# Swapping side chains on an antibody against ribosome-binding factor A

How can one antibody surface satisfy both greasy and charged side chains? This site on bacterial ribosome-binding factor A mixed the two across helices and loops, and any polar group buried there needed a partner to replace water.

Target: MSRDFSRTVRVADQIQRELALLIQNEIMDPRVGMVTLTGVEVTRDYAYAKVFYTTLGGDENIQLVEEGLKHAAGFLRSQLAGKIRLRVVPQLQFVYDESVERGMKLSRLIDEAVGKA

Starting antibody Fv: VH: EVQLQESGPSLVKPSQTLSLTCSVTGDSITNIAFSWIRKFPGNKLEYMGYIRSNGGTYYHPSLKSRISITRDTSKNQHYLQLSSVTTEDTATYYCANARFQYWGEGTLVTVSA VL: DIVLTQSPATLSVTPGDSVSLSCRASQSVRLFLHWYQQKSHESPRLLIKYASTSESGIPSRFSGSGSGTDFTLSINSVETEDFGMYFCQQIDSLPYTFGGGTKLEIK

Numbering runs sequentially along each chain. All structures and outcomes were computed, and none was confirmed by experiment. Each step modified the running best, initially the starting antibody, and was compared with it.

## Step 1: heavy-chain R99V, light-chain R30V

Heavy-chain Arg99 hydrogen-bonded to the backbone of target Ile23 and Ile27, while light-chain Arg30 grazed target Leu64. Swapping both for valine brought a large predicted loss. No reliable pose emerged, perhaps because valine could not replace Arg99's bonds.

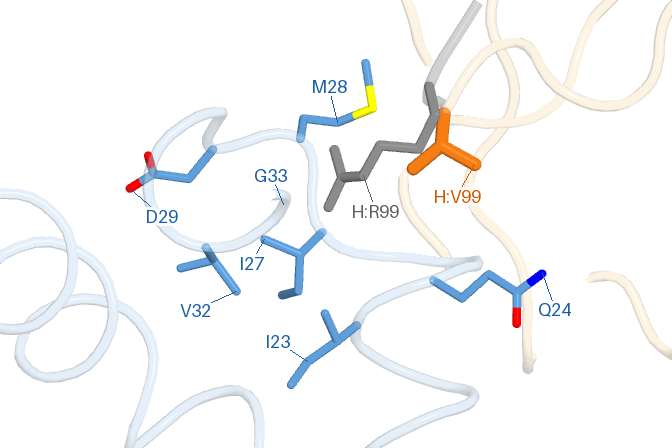
Heavy-chain R99V near target Ile23 and Ile27, with the old side chain gray, the new one orange and the target blue. Here and below, any dashes link polar atoms that lie close in one sampled model; the text counts only contacts that most of the models share.

## Step 2: heavy-chain T30E

Heavy-chain Thr30 had no consistent target contact. Glutamate scored level with it and was not kept. It only brushed target Lys83, apparently too lightly for the opposite charges to matter.

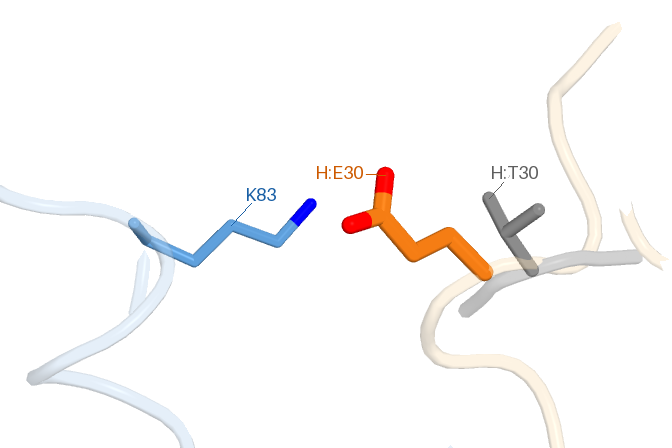
Heavy-chain T30E with target Lys83.

## Step 3: heavy-chain A98Y, light-chain Y50F

Heavy-chain Ala98 skimmed target Asn25 and Met28. Light-chain Tyr50 hydrogen-bonded to the backbone of target Pro30 and lay against Gly33, Met34 and Leu56. The pair ranked far worse. The complex became uncertain; added bulk or the missing hydroxyl could have been responsible.

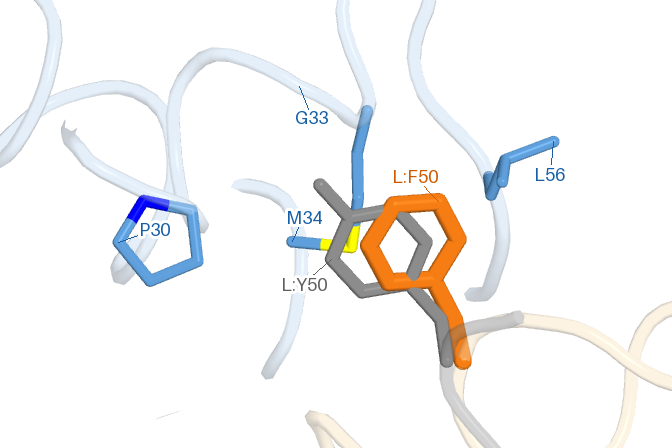
Light-chain Y50F with target Pro30, Gly33, Met34 and Leu56.

## Step 4: heavy-chain S53Y and R99D

Heavy-chain Ser53 hydrogen-bonded to target Glu26, and Arg99 to the target backbone. The calculation strongly disfavored these swaps. It gave no dependable pose: tyrosine may have been too large, and aspartate could not donate Arg99's hydrogen bonds.

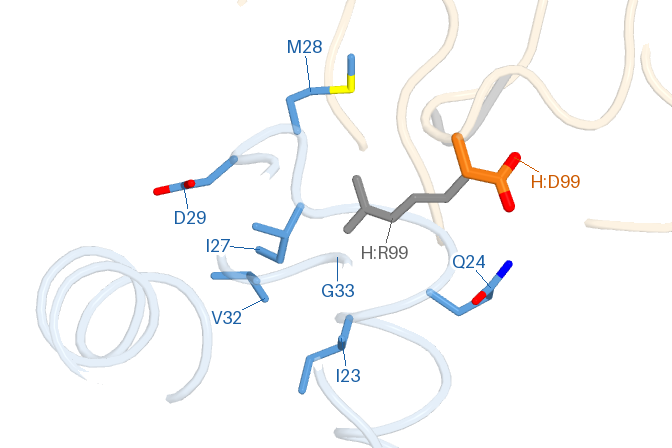
Heavy-chain R99D laid onto the earlier pose, near target Ile23 and Ile27.

## Step 5: heavy-chain R52T, light-chain Y50R

Heavy-chain Arg52 rested on target Phe75, and light-chain Tyr50 covered target Pro30 and Met34. This variant underperformed badly in silico. Its placement was unresolved, possibly because charged arginine suited that nonpolar patch poorly.

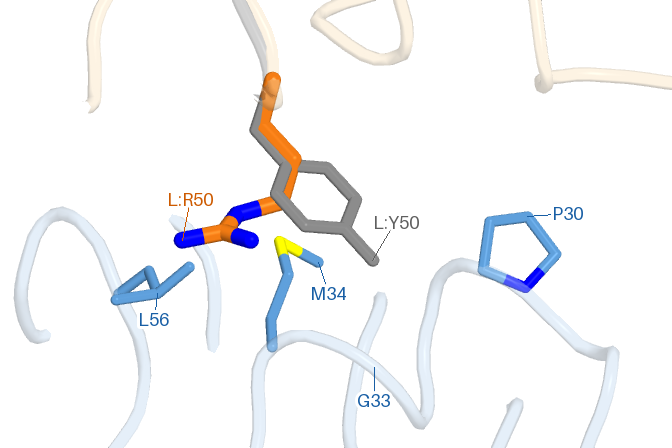
Light-chain Y50R laid onto the earlier pose, near target Pro30 and Met34.

## Step 6: heavy-chain R52L and N54D

Heavy-chain Arg52 leaned on target Phe75, while Asn54 lightly touched target Glu26 and Phe75. Together the swaps gave a predicted gain and entered the running best. Leu52 met target Met28, and Asp54 grazed target Phe75 and Gln79, although heavy-chain Arg99 lost its Ile23 bond. Leucine plausibly suited these greasy neighbors, but neither swap was tested alone.

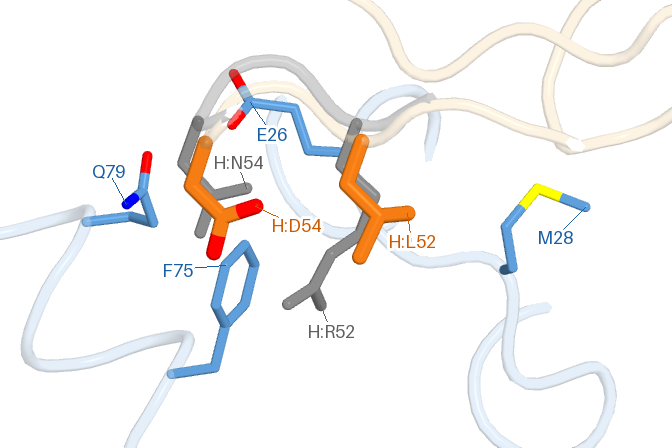
Heavy-chain R52L and N54D with target Glu26, Met28, Phe75 and Gln79.

## Step 7: heavy-chain I32Q

Heavy-chain Ile32 sat against target Asn25. Glutamine outperformed it in silico and was carried forward. Gln32 kept that contact, while heavy-chain Asn31 bonded to target Lys83 and Arg99 to the Gln24 backbone; Leu52 left Met28. The benefit may have come indirectly, through a shift in the loops.

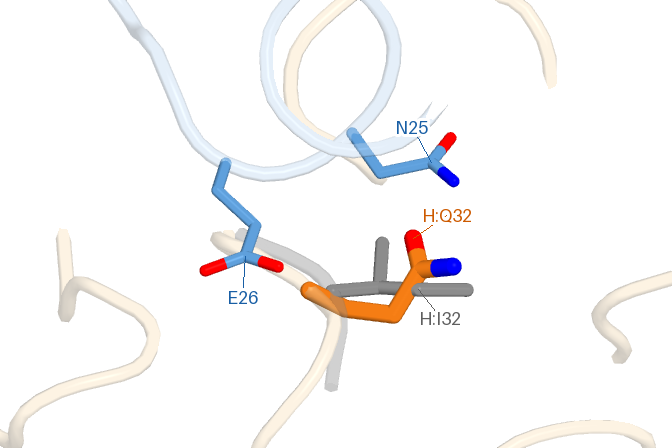
Heavy-chain I32Q with target Asn25 and Glu26.

## Step 8: heavy-chain A33L and S35I

Heavy-chain Ala33 shared a backbone hydrogen bond with target Asn25 and nestled against Glu26 and Met28, the latter just within reach of heavy-chain Ser35. Enlarging both scored far below the running best. Leu33 added target Ile27 and Ile35 pressed on Met28, but bonds to target Lys83 and Gln79 vanished. The extra bulk probably displaced neighboring contacts.

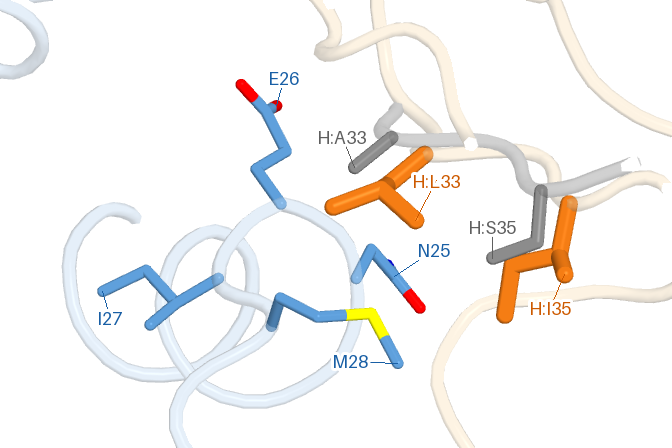
Heavy-chain A33L and S35I with target Asn25, Glu26, Ile27 and Met28.

## Step 9: heavy-chain S53R

Heavy-chain Ser53 now hydrogen-bonded to target Glu26 and Gln79. Arginine produced a large predicted loss. It retained the Gln79 bond, lost the one to Glu26 and brought positive charge near target Lys83, which lost its bond to heavy-chain Asn31. Size and repulsion likely both counted.

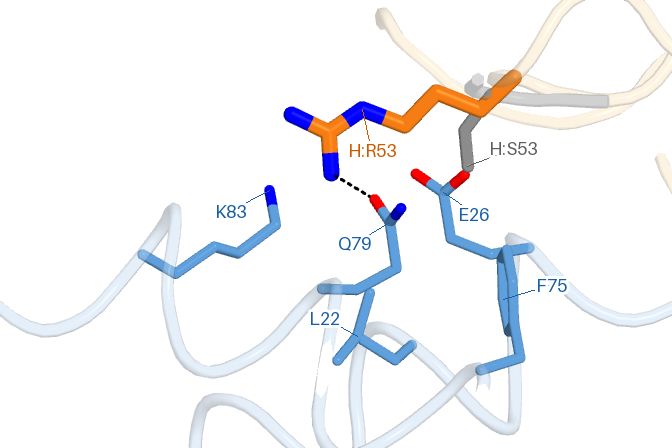
Heavy-chain S53R with target Glu26, Gln79 and Lys83.

## Step 10: heavy-chain Y50W, light-chain L31F

Heavy-chain Tyr50 contacted target Met28, and light-chain Leu31 contacted target Met34. The bulkier pair ranked much worse. No trustworthy pose remained, suggesting that at least one new ring did not fit.

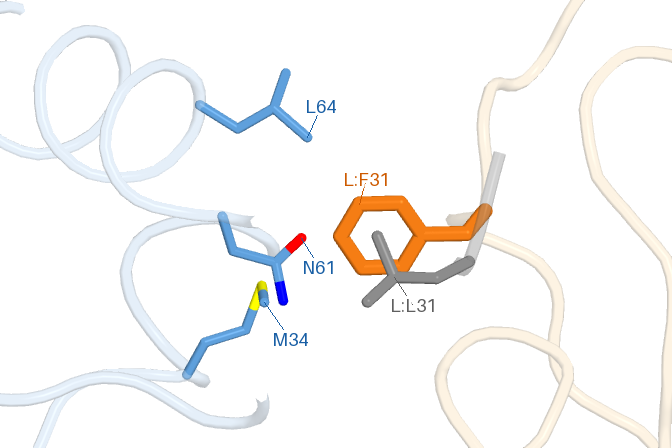
Light-chain L31F with target Met34, Asn61 and Leu64.

## Step 11: light-chain T53F, E55L and I91L

In the light chain, Thr53 grazed target Leu56, Glu55 had no lasting contact, and Ile91 lay on target Pro30. The trio was favored by the calculation and became the running best. Phe53 covered target Leu56 and Gly57, Leu91 kept Pro30, and Leu55 made no steady contact. Light-chain Tyr96 gained a bond to the target's Met28 backbone. Broader nonpolar packing may have helped, though no swap was isolated.

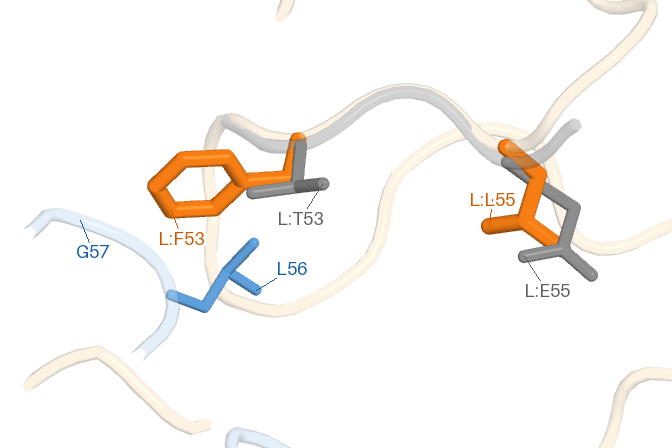
Light-chain T53F and E55L with target Leu56 and Gly57.

## Step 12: heavy-chain Q32I and R99Q

Heavy-chain Gln32 touched target Asn25, and Arg99 bonded to the backbone of target Gln24 and Ile27. The variant underperformed by a wide margin in silico. Ile32 still met Asn25, while Gln99 bonded to target Ile23 and Gln24 but missed Ile27. Arginine's reach or charge may have mattered, but undoing step 7 probably contributed too.

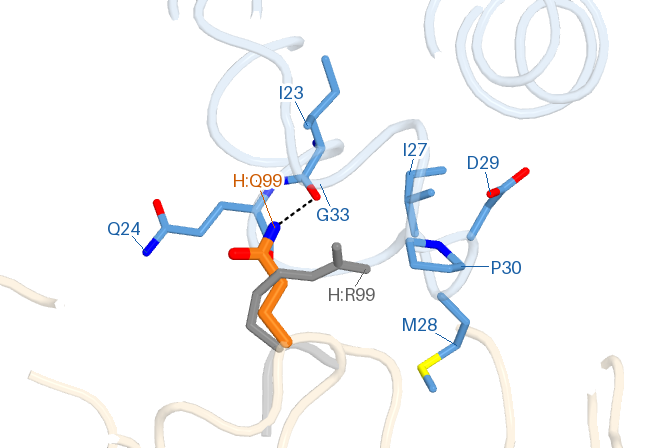
Heavy-chain R99Q with target Ile23, Gln24 and Ile27.

## Step 13: light-chain Y50R and F53I

Light-chain Tyr50 and Phe53 together covered target Pro30, Gly33, Met34, Leu56 and Gly57. Replacing them was heavily disfavored by the calculation. The pose became unreliable, consistent with this patch preferring flat rings.

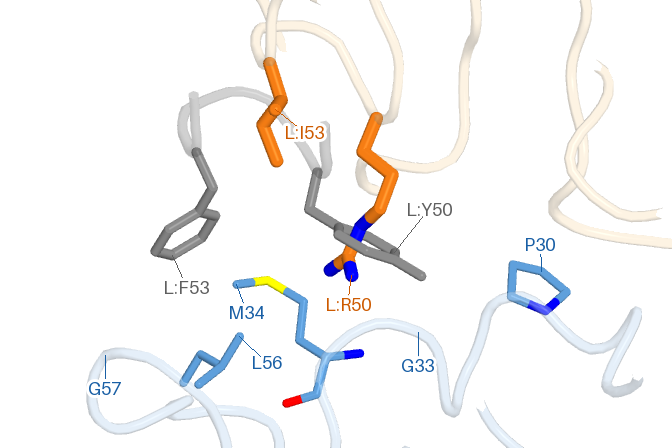
Light-chain Y50R and F53I with target Pro30, Met34, Leu56 and Gly57.

## Step 14: heavy-chain S35K

Heavy-chain Ser35 made only glancing contact with target Met28. Lysine scored far below serine. No convincing complex formed, perhaps because a long, charged side chain found neither room nor a partner.

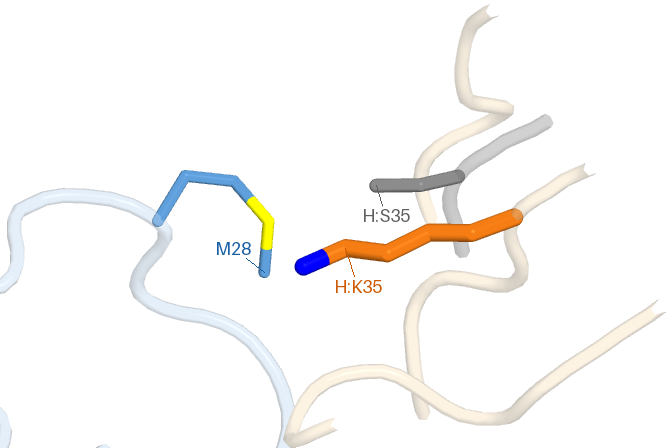
Heavy-chain S35K with target Met28.

## Step 15: light-chain Y96N

Light-chain Tyr96 hydrogen-bonded to the backbone of target Met28. Asparagine ranked about the same, and the running best stood. Asn96 had no persistent target contact, so that bond appeared dispensable.

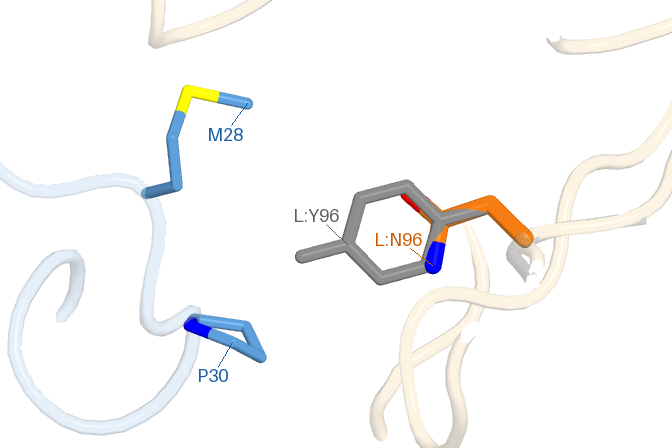
Light-chain Y96N with target Met28 and Pro30.

## Step 16: heavy-chain T30Y

Heavy-chain Thr30 by now skimmed target Glu26, Gln79 and Lys83. With tyrosine came a predicted loss. The ring found no steady partner, and heavy-chain Asn31 lost its Lys83 bond, hinting at a disturbed loop.

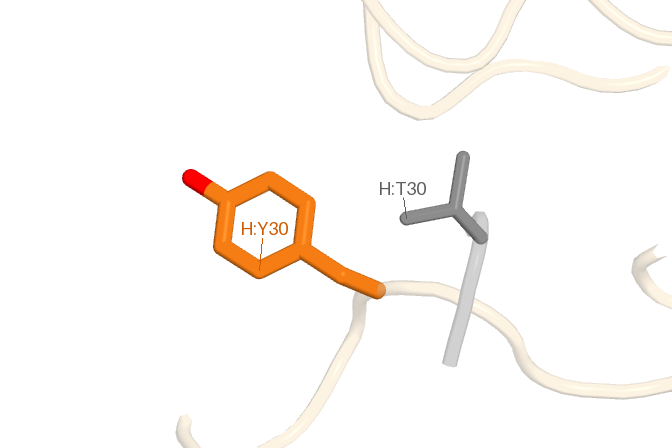
Heavy-chain T30Y, with the old binder laid onto the new pose and no target residue near enough to draw.

## Step 17: heavy-chain R99E, light-chain F32D

Heavy-chain Arg99 bonded to the backbone of target Gln24 and Ile27; light-chain Phe32 lay against target Pro30, Arg31, Met34 and Leu64. The two acids ranked far worse. No credible pose resulted, presumably because carboxylates could supply neither hydrogen-bond donors nor nonpolar cover.

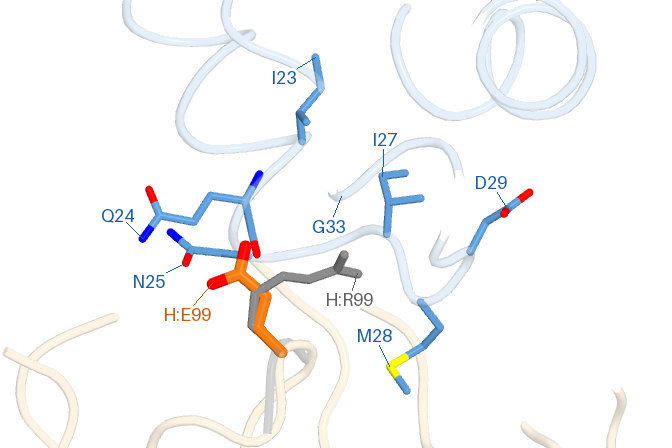
Heavy-chain R99E laid onto the earlier pose, near target Gln24 and Ile27.

## Step 18: heavy-chain A33N

Heavy-chain Ala33 held the backbone of target Asn25 and touched Glu26 and Met28. Asparagine was sharply disfavored by the calculation. It added a bond to the Glu26 backbone, but heavy-chain Ser53 lost target Gln79, heavy-chain Phe100 lost Met28 and light-chain Leu91 lost Pro30. As in step 8, a larger residue seemed to unsettle the surrounding fit.

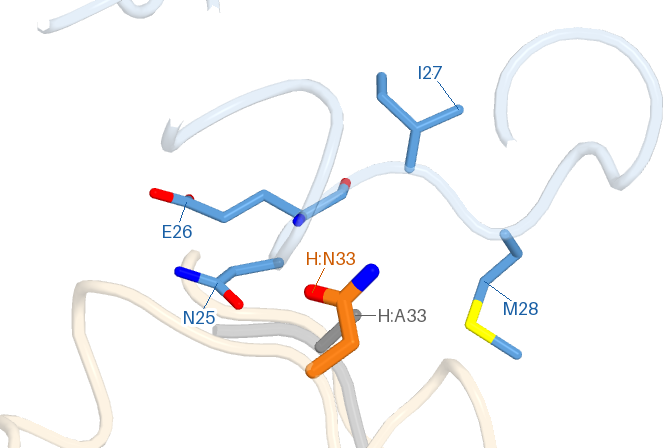
Heavy-chain A33N with target Asn25, Glu26, Ile27 and Met28.

## The resulting antibody

The overall best came from step 11 and carried heavy-chain I32Q, R52L and N54D with light-chain T53F, E55L and I91L. It ranked far better than the start, with a confidently predicted interface.

Final sequence: VH: EVQLQESGPSLVKPSQTLSLTCSVTGDSITNQAFSWIRKFPGNKLEYMGYILSDGGTYYHPSLKSRISITRDTSKNQHYLQLSSVTTEDTATYYCANARFQYWGEGTLVTVSA VL: DIVLTQSPATLSVTPGDSVSLSCRASQSVRLFLHWYQQKSHESPRLLIKYASFSLSGIPSRFSGSGSGTDFTLSINSVETEDFGMYFCQQLDSLPYTFGGGTKLEIK

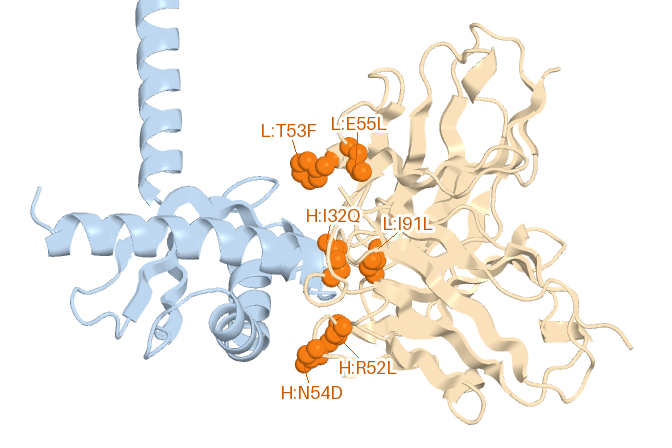
The final complex, with the target pale blue, the binder pale orange and side chains differing from the start as orange spheres.

## What this target wants

The predictions favored hydrogen bonds to the target's backbone, from heavy-chain Ala33 to Asn25 and from heavy-chain Arg99 to Gln24 and Ile27. Nearby, they favored glutamine at heavy-chain position 32 and a small hydroxyl at 53, bridging target Glu26 and Gln79, with heavy-chain Asn31 reaching Lys83.

Around target Pro30, Met34 and Leu56, the favored designs placed aromatic rings at light-chain positions 32, 50 and 53, while heavy-chain Tyr50 and Phe100 covered target Met28. These rings and Arg99 were never changed alone, so their individual importance remained an inference.

The calculations argued against enlarging heavy-chain positions 33, 35 and 53, placing positive charge near target Lys83, or trading the aromatic cover for charged groups. An added contact was no predicted advantage when established ones gave way around it.